# Side-chain replacements in an antibody Fv against HemS

The target is the hemin transport protein HemS from Burkholderiales.

Target sequence: MQPLDKSCVLDLLKDAALEKVSIMAFVGNAGMIQIHSGPVHKIAVMGPWINILDARFNLHLREDHIASAWVVKKPTVDGLVTSVELFDAKGDTIVMFFGERKPGTHELCEWRNVVERVAREGELCAA

Starting Fv, numbered sequentially along each chain: VH: EVQLQQSGGELAKPGASVKMSCKSSGYDFTLLDMHWAKQAAGAGLEWIGYIDPYDGAAAYNAAFKGKATLAADKSSSTAYMAAAALTSEDSAVYYCAREYRRGLDYWGQGTTLTVSS VL: DVLMTQAPLTLPVSLGDQASISCRSSQALNPDSRIAFLEWYLQKPGQSPALLIYKASNRYSGVPDRFSGSGSGTDFTLKISRVEAEDLGVYYCFQSGYLPRTFGGGTKLEIK

Predicted complex (target, then binder):
Amino acid sequence: MQPLDKSCVLDLLKDAALEKVSIMAFVGNAGMIQIHSGPVHKIAVMGPWINILDARFNLHLREDHIASAWVVKKPTVDGLVTSVELFDAKGDTIVMFFGERKPGTHELCEWRNVVERVAREGELCAA
Amino acid sequence: EVQLQQSGGELAKPGASVKMSCKSSGYDFTLLDMHWAKQAAGAGLEWIGYIDPYDGAAAYNAAFKGKATLAADKSSSTAYMAAAALTSEDSAVYYCAREYRRGLDYWGQGTTLTVSS
Amino acid sequence: DVLMTQAPLTLPVSLGDQASISCRSSQALNPDSRIAFLEWYLQKPGQSPALLIYKASNRYSGVPDRFSGSGSGTDFTLKISRVEAEDLGVYYCFQSGYLPRTFGGGTKLEIK
């Protein structure tokens, strides 16, 4: 797991929209997981909210409730899969982002490229 | 390829108004804020404000409130800046620039405004 | 407004010299994170400004590695390890963390 500065979450979503990278967003709890798959078309910031404002996809994320963000590389039978995972102050998962993929395929190169670029920017706060 | 193409130079009389344009191409115009800056001859850069092209929301440097008005037309991917009640102090090159990572990564070529005496 | 102060105002150099340009802000540019929202621009004669550095230390795409940005809080530095003729012009720092966004006054890099 590699730490990511929480201000980079907006950068990640804007890059995905600009570069037309289809994503998967996982939100859930002990009883369920909701998954959205597809491109991101509009990102808007309204006070503390980072918003995805698509016709069939409304996600409203409180930037000020993100306690930590992480890049996670997961070995799978389909190769490495990269996620960006957000956690609240209690250590509970807020949301996980992946590049869109089908089982049996490698992750999108464009997703991996966006995440790696944003992660390098986030590491510079330690220097 | 991202490009910002600004309208041609303007010659205006004191008290007049002008409207200049900044046409974008090579990216989705509605995703990134458009900024404007002023540079008088021999002077530094001065930030005017920005506009969100999606909904037209704008923010201004207090020094330009009442002087400058920003607008955006999504259908033509064009941002506009209007300046009113012109004086010789408004003579300058005006730039549009798109925001990326809060910085200004692509700039238009500039529009020169000359206000005669 | 955040005041951005650059030094020196004019920096005469010989080609091949190291150059160092200072930018100081009237308040910290990174109060909530370790990322400072400070950018550096070069405006060559007769051209539009061009982005060199963003987030204090990240080189923008296509910028030569002889350019480096550093600093945090209120004190920032742009360094050029070996000045080339194409590096001549006016350098501006710019803070993007607060509204209104503000430019430094500029530093002219010129041949002595």
């Amino acid at each position: 797991m590699q730490p990511l500065d929480k201000s980079c979450v907006l950068d990640l979503l804007k890059d995905a929209a600009l570069e037309k990278v289809s994503i998967m967003a996982f939100v859930g709890n002990a009883g369920m997981i909701q998954i959205h798959s597809g491109p991101v078309h509009k990102i808007a910031v309204m006070g503390p909210w980072i918003n995805i404002l698509d016709a069939r996809f409304n996600l409203h994320l409180r930037e000020d409730h993100i306690a930590s963000a992480w890049v996670v590389k997961k070995p799978t039978v389909d190769g490495l899969v990269t996620s960006v995972e957000l956690f609240d102050a209690k250590g509970d998962t807020i949301v996980m982002f992946f590049g869109e993929r089908k089982p049996g395929t490698h992750e999108l190169c464009e997703w991996r490229n966006v995440v790696e670029r944003v992660a390098r920017e986030g590491e510079l706060c330690a220097a | 390829e991202v490009q910002l193409q600004q309208s041609g130079g303007e010659l205006a009389k004191p008290g007049a108004s002008v409207k200049m344009s900044c046409k974008s191409s090579g990216y989705d115009f509605t995703l990134l804020d458009m900024h404007w800056a002023k540079q008088a001859a021999g002077a530094g850069l001065e930030w005017i404000g920005y506009i969100d092209p999606y909904d037209g929301a704008a923010a201004y440097n207090a020094a330009f409130k009442g002087k400058a008005t920003l607008a955006a037309d999504k259908s033509s991917s064009t941002a506009y800046m209007a300046a009113a009640a012109l004086t010789s102090e408004d003579s300058a090159v005006y730039y549009c620039a798109r925001e990326y990572r809060r910085g200004l990564d692509y700039w238009g070529q500039g529009t020169t405004l000359t206000v005669s005496s | 407004d955040v005041l951005m102060t650059q030094a020196p105002l004019t920096l005469p150099v010989s080609l091949g010299d190291q150059a160092s340009i200072s930018c100081r802000s009237s308040q910290a540019l990174n109060p909530d994170s370790r990322i400072a929202f400070l950018e550096w621009y070069l405006q060559k004669p007769g051209q539009s400004p061009a982005l060199l550095i963003y987030k204090a230390s990240n080189r923008y795409s296509g910028v030569p590695d002889r350019f480096s940005g550093s600093g945090s809080g209120t004190d920032f530095t742009l360094k050029i390890s070996r000045v080339e003729a194409e590096d001549l012009g006016v350098y501006y720092c710019f803070q993007s963390g607060y509204l209104p966004r503000t430019f430094g006054g500029g530093t002219k890099l010129e041949i002595k």

All structures here are computer models, and the effects on binding are predicted from them rather than measured.

## Trial 1: heavy-chain L31K

Heavy-chain Leu31, in CDR-H1, rests against target Ala17, Leu18 and Lys42. L31K is predicted to have essentially no effect on binding, and the starting design remains the baseline. Lysine keeps the Ala17 and Leu18 contacts and trades Lys42 for a hydrogen bond to the target's His41 backbone. Its aliphatic stem probably stands in for leucine.

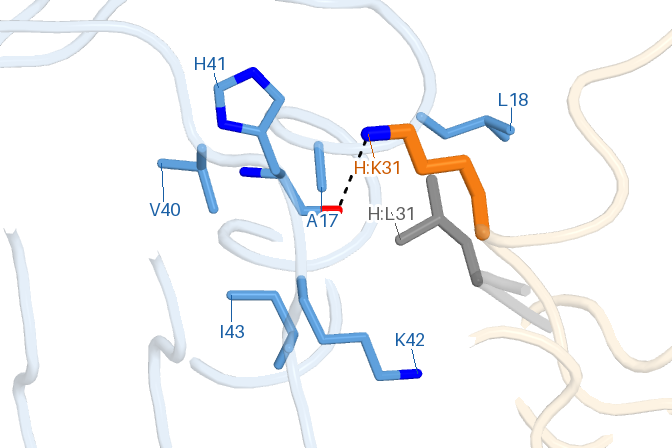
Heavy-chain L31K near target Ala17, Leu18, His41 and Lys42, with the old side chain gray, the new one orange and target residues blue. Here and below, any dashes link polar atoms that lie close in one sampled model; some don't hold up in repeat predictions, and the text doesn't count them.

## Trial 2: heavy-chain R101Q and light-chain Y54A

Heavy-chain Arg101, in CDR-H3, forms salt bridges with target Asp11, Asp15 and Glu121. Light-chain framework Tyr54 lies against Glu121 and hydrogen-bonds to it. Built from the baseline, this variant is by far the weaker predicted binder and is dropped. The model cannot place it reliably. Both replacements remove partners of the acidic patch, so either could be responsible.

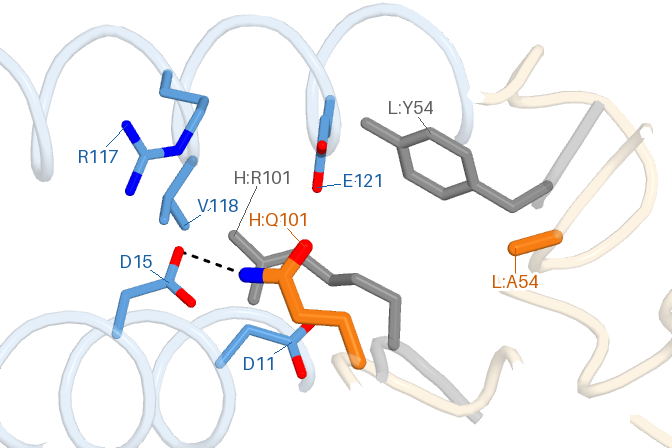
Heavy-chain R101Q and light-chain Y54A with target Asp11, Asp15 and Glu121.

## Trial 3: heavy-chain D55I

Heavy-chain Asp55, in CDR-H2, has no lasting target contact. Relative to the baseline, D55I strengthens the predicted association and is carried forward. Isoleucine settles onto target Ala44 and Met46. This nonpolar strand surface likely suits a hydrocarbon better than a carboxylate, which is costly to strip of water.

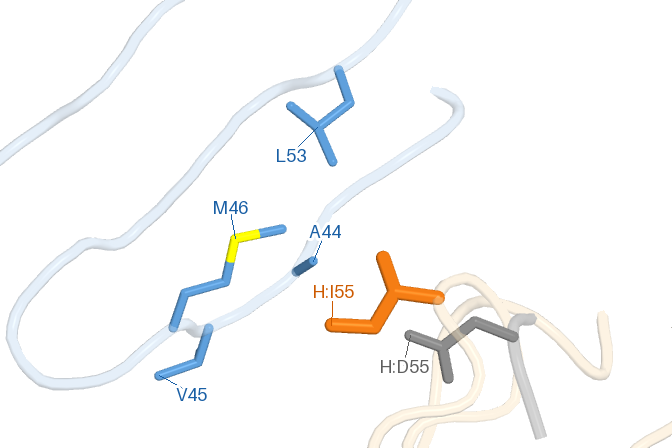
Heavy-chain D55I beside target Ala44, Met46 and Leu53.

## Trial 4: heavy-chain L32Q and D52W

Heavy-chain Leu32 touches target Leu18, while heavy-chain Asp52 only grazes target Ile43, Ala44 and Val45. On this prediction, the pair would make binding much weaker, so the baseline stays. No dependable binding geometry emerges. Glutamine may spoil a hydrophobic contact, or tryptophan may crowd the strand.

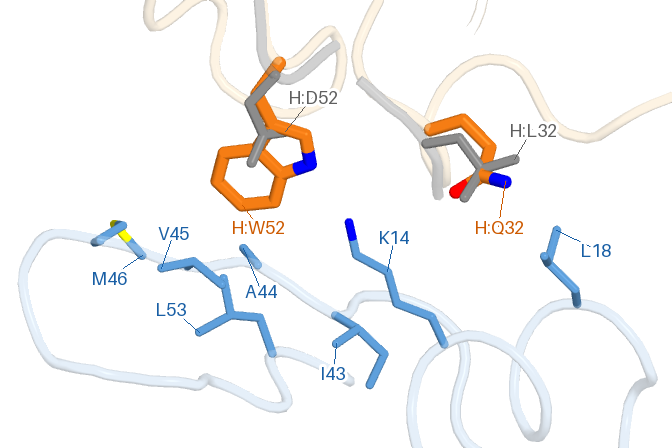
Heavy-chain L32Q and D52W near target Leu18, Ile43, Ala44 and Val45.

## Trial 5: heavy-chain R101Y and light-chain I35Q

Heavy-chain Arg101 pairs with target Asp15 and Glu121, and light-chain Ile35, in CDR-L1, contacts target Asp5 and Gly122. The replacements sharply weaken predicted binding and are discarded. Tyrosine lies against target Asp15 and Arg117, and glutamine hydrogen-bonds to the target's Val118 backbone. These contacts probably cannot make up for the lost salt bridges, though I35Q may contribute to the decline.

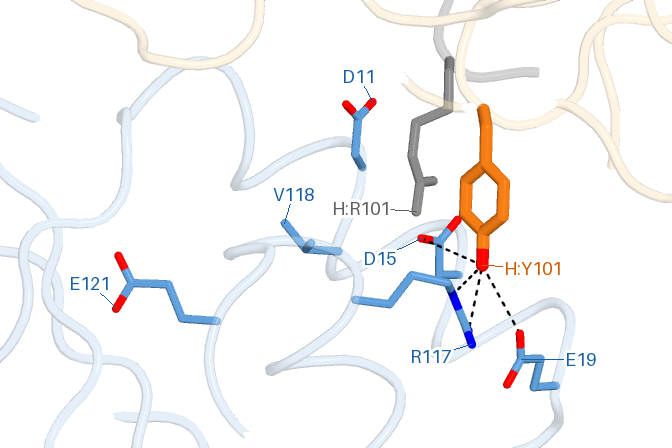
Heavy-chain R101Y among target Asp11, Asp15, Arg117 and Glu121.

## Trial 6: heavy-chain R101D and light-chain R34V

Heavy-chain Arg101 sits in the acidic patch, and light-chain Arg34, in CDR-L1, touches target Leu124. The double variant is a far weaker binder than the baseline in the model and is not kept. Its placement is uncertain. Repulsion between the new aspartate and the target's carboxylates is plausible, but R34V is not tested alone.

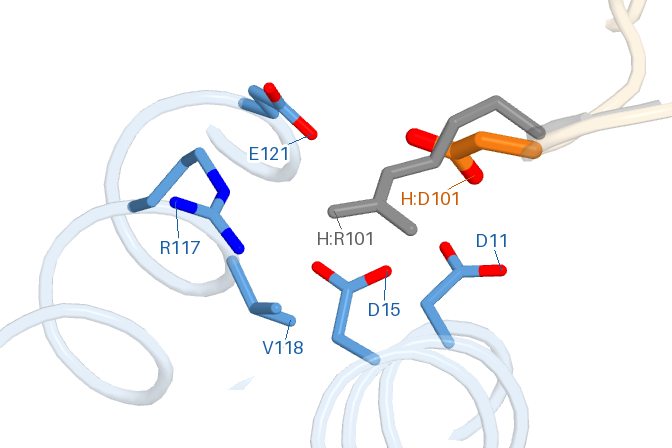
Heavy-chain R101D, laid onto the earlier design's pose, with target Asp11, Asp15 and Glu121.

## Trial 7: heavy-chain D33E

Heavy-chain Asp33, in CDR-H1, makes no steady contact with HemS. Relative to the baseline, D33E strengthens the computed association and is adopted. Glutamate forms a salt bridge with target Lys14, on a helix, probably because the extra methylene brings the charge within reach. Nearby, heavy-chain Thr30 gains a backbone hydrogen bond to target Lys42, although heavy-chain Tyr100 loses its bond to target Asp15.

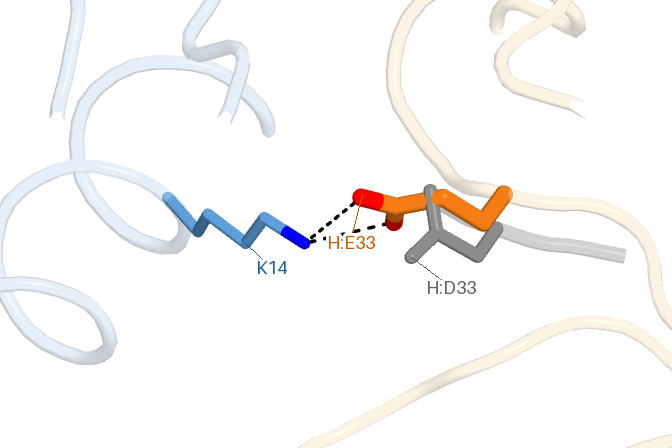
Heavy-chain D33E next to target Lys14.

## Trial 8: heavy-chain I55V

Heavy-chain Ile55 covers target Ala44 and Met46. On this prediction, I55V would make binding weaker, so isoleucine stays. Valine only brushes those residues, and the heavy-chain contacts from Thr30 and Leu31 to target Lys42 disappear. The site seems to need reach as well as nonpolar character.

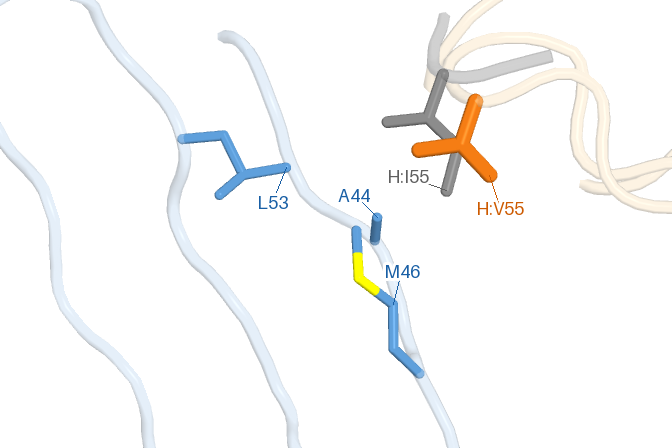
Heavy-chain I55V facing target Ala44 and Met46.

## Trial 9: light-chain R34F

Light-chain Arg34 makes a backbone hydrogen bond with target Asp5. R34F has little effect on predicted binding and is not adopted. Phenylalanine preserves that bond and adds contact with target Leu124, while heavy-chain Arg101 loses its salt bridge to target Asp11. The charge at light-chain position 34 appears dispensable.

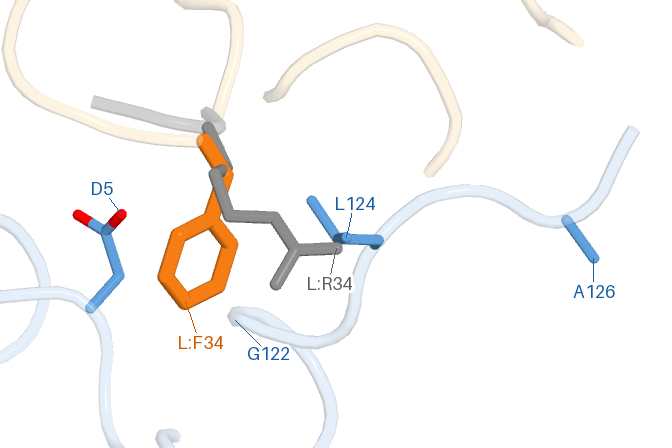
Light-chain R34F near target Asp5 and Leu124.

## Trial 10: heavy-chain G103Y

Heavy-chain Gly103, in CDR-H3, has no persistent target contact. The G103Y variant is predicted to be the weaker binder, and the baseline holds. Tyrosine finds no partner either, and the salt bridges from heavy-chain Glu99 to target Lys14 and from heavy-chain Arg101 to target Asp11 are lost. The bulky ring may disturb the loop carrying those charges.

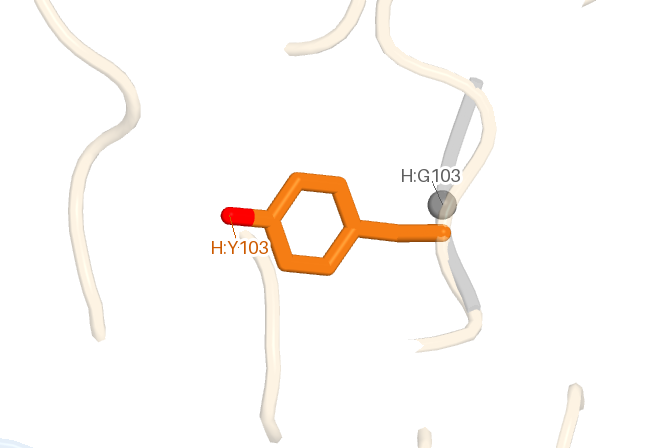
Heavy-chain G103Y, with no target residue close enough to be drawn.

## Trial 11: light-chain F37H

Light-chain Phe37, in CDR-L1, leans on target Ser7. Relative to the baseline, F37H does not appreciably alter the modelled association, and phenylalanine is retained. Histidine only skims Ser7, suggesting that close contact here contributes little.

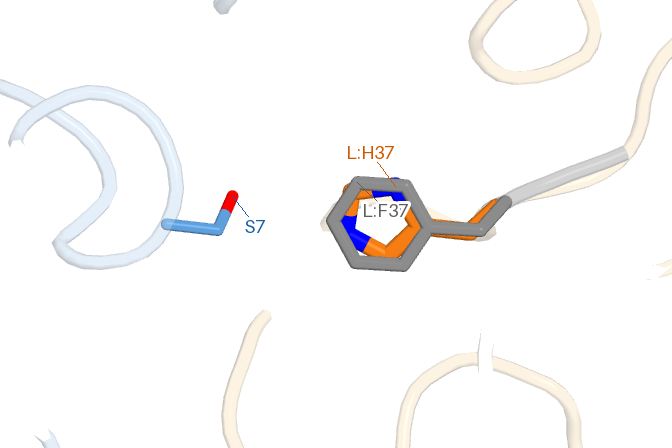
Light-chain F37H beside target Ser7.

## Trial 12: heavy-chain I55D and light-chain R34P

Heavy-chain Ile55 contacts target Ala44 and Met46, and light-chain Arg34 bonds through its backbone to target Asp5. On this prediction, the pair would make binding weaker, and neither is kept. Aspartate loses hold of the strand, while proline touches target Leu124 but lacks the Asp5 bond. Undoing the gain of trial 3 could explain the result, and proline's missing backbone NH may add to it.

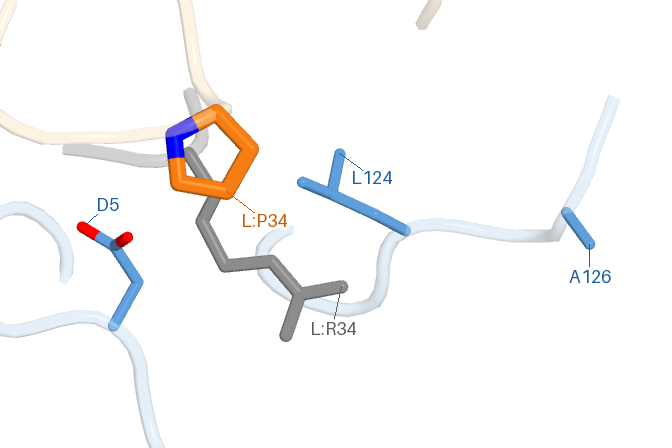
Light-chain R34P near target Asp5 and Leu124.

## Trial 13: heavy-chain R101N

Heavy-chain Arg101 bridges target Asp11, Asp15 and Glu121, despite the like charge of target Arg117 nearby. R101N greatly weakens predicted binding, so arginine remains. Asparagine hardly reaches Asp11 and Glu121, and heavy-chain Glu99 loses its salt bridge to target Lys14. This lone replacement agrees with trials 2, 5 and 6 in suggesting that the patch needs a long, positive side chain.

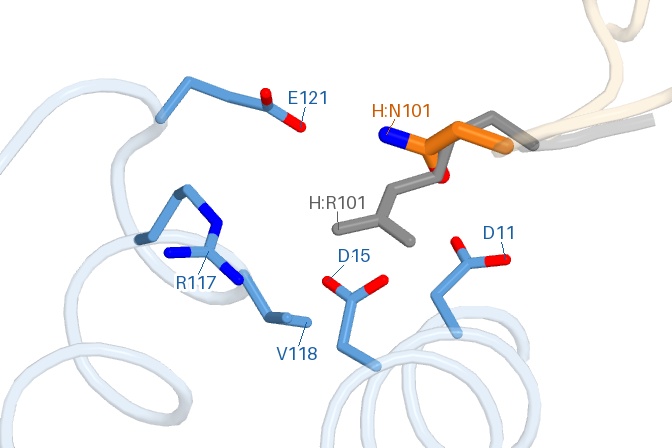
Heavy-chain R101N among target Asp11, Asp15, Arg117 and Glu121.

## Trial 14: heavy-chain G103A and light-chain N58D

Heavy-chain Gly103 has no regular target partner, and light-chain Asn58, in CDR-L2, touches target Glu121. This variant is the stronger predicted binder and becomes the baseline. Alanine makes no steady contact, and aspartate puts a like charge near Glu121. Heavy-chain Tyr100 regains its hydrogen bond to target Asp15, while heavy-chain Arg101 loses its bridge to target Asp11. The contacts do not explain the gain, and neither replacement can be credited alone.

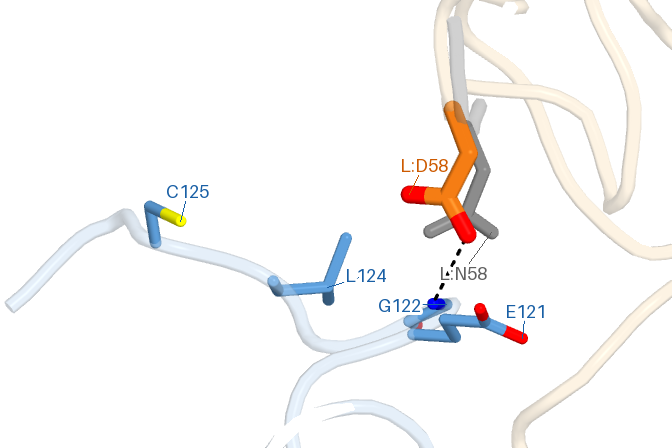
Light-chain N58D near target Glu121 and Leu124.

## Trial 15: heavy-chain L31F

Heavy-chain Leu31 lies against target Leu18, His41 and Lys42. Relative to the baseline, L31F weakens the predicted association and is set aside. Phenylalanine keeps Leu18 and His41 but exchanges Lys42 for target Ala17. Lysine also gives up Lys42 in trial 1, without a net cost, so the rigid ring may simply fit less well than a flexible chain.

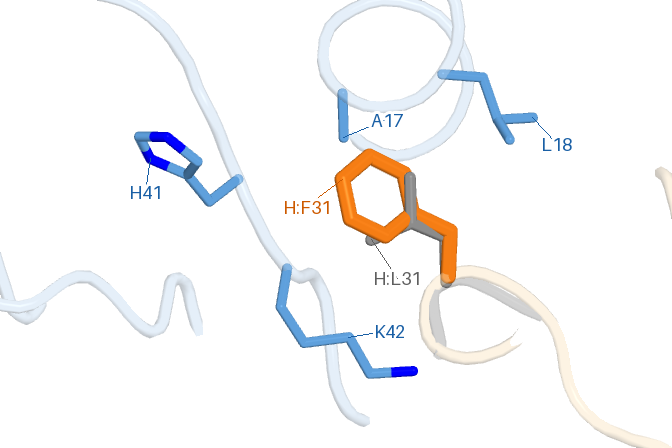
Heavy-chain L31F among target Ala17, Leu18, His41 and Lys42.

## Trial 16: light-chain R34Y and I35A

Light-chain Arg34 makes its backbone hydrogen bond with target Asp5, and light-chain Ile35 rests against the same residue. On this prediction, the replacements would make binding weaker, so the baseline is unchanged. Tyrosine keeps the bond and adds contact with Asp5, but alanine scarcely reaches it. Since an aromatic ring is tolerated in trial 9, I35A is the likelier cause, though it is not isolated.

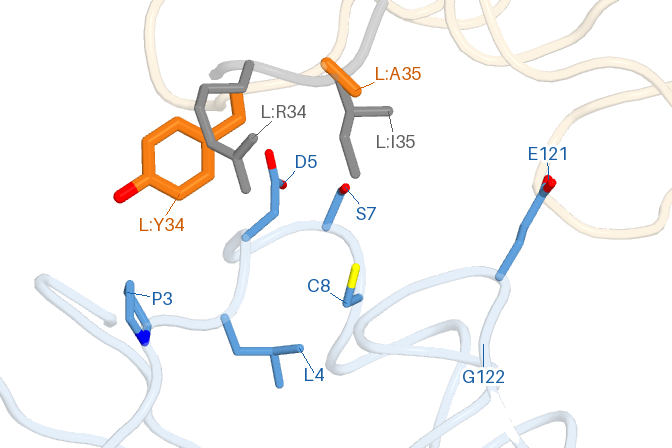
Light-chain R34Y and I35A around target Asp5 and Ser7.

## The final design

The best design overall comes from trial 14 and carries heavy-chain D33E, D55I and G103A with light-chain N58D. It is predicted to bind far better than the starting Fv, with a confidently modelled interface.

Final sequence: VH: EVQLQQSGGELAKPGASVKMSCKSSGYDFTLLEMHWAKQAAGAGLEWIGYIDPYIGAAAYNAAFKGKATLAADKSSSTAYMAAAALTSEDSAVYYCAREYRRALDYWGQGTTLTVSS VL: DVLMTQAPLTLPVSLGDQASISCRSSQALNPDSRIAFLEWYLQKPGQSPALLIYKASDRYSGVPDRFSGSGSGTDFTLKISRVEAEDLGVYYCFQSGYLPRTFGGGTKLEIK

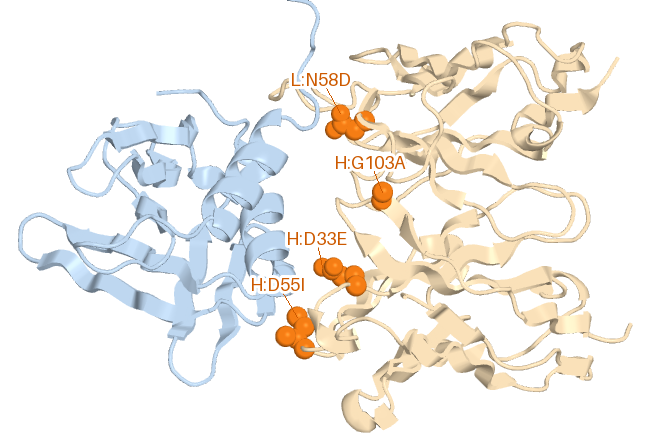
The whole final complex, with the target pale blue, the binder pale orange and side chains that differ from the start as orange spheres.

## What HemS wants from a binder

The predictions favor positive charge against the target's acidic patch of Asp11, Asp15 and Glu121. Heavy-chain Arg101 is central, with heavy-chain Tyr100 and Arg102 and light-chain Tyr54 and Lys55 supplying further hydrogen bonds and salt bridges. They also favor the longer acid, glutamate, at heavy-chain position 33 to reach target Lys14, and isoleucine at heavy-chain position 55 to cover target Ala44 and Met46.

Heavy-chain Leu31 and Leu32 provide aliphatic contact with target Leu18. Light-chain Ile35 and the backbone of light-chain Arg34 hold target Asp5, while the side chains at light-chain positions 34 and 37 tolerate some variation. Heavy-chain Ala103 and light-chain Asp58 are supported only as a pair.

The predictions argue against neutral or acidic residues at heavy-chain position 101, shorter or acidic side chains at heavy-chain position 55, and bulky rings at heavy-chain positions 31 and 103.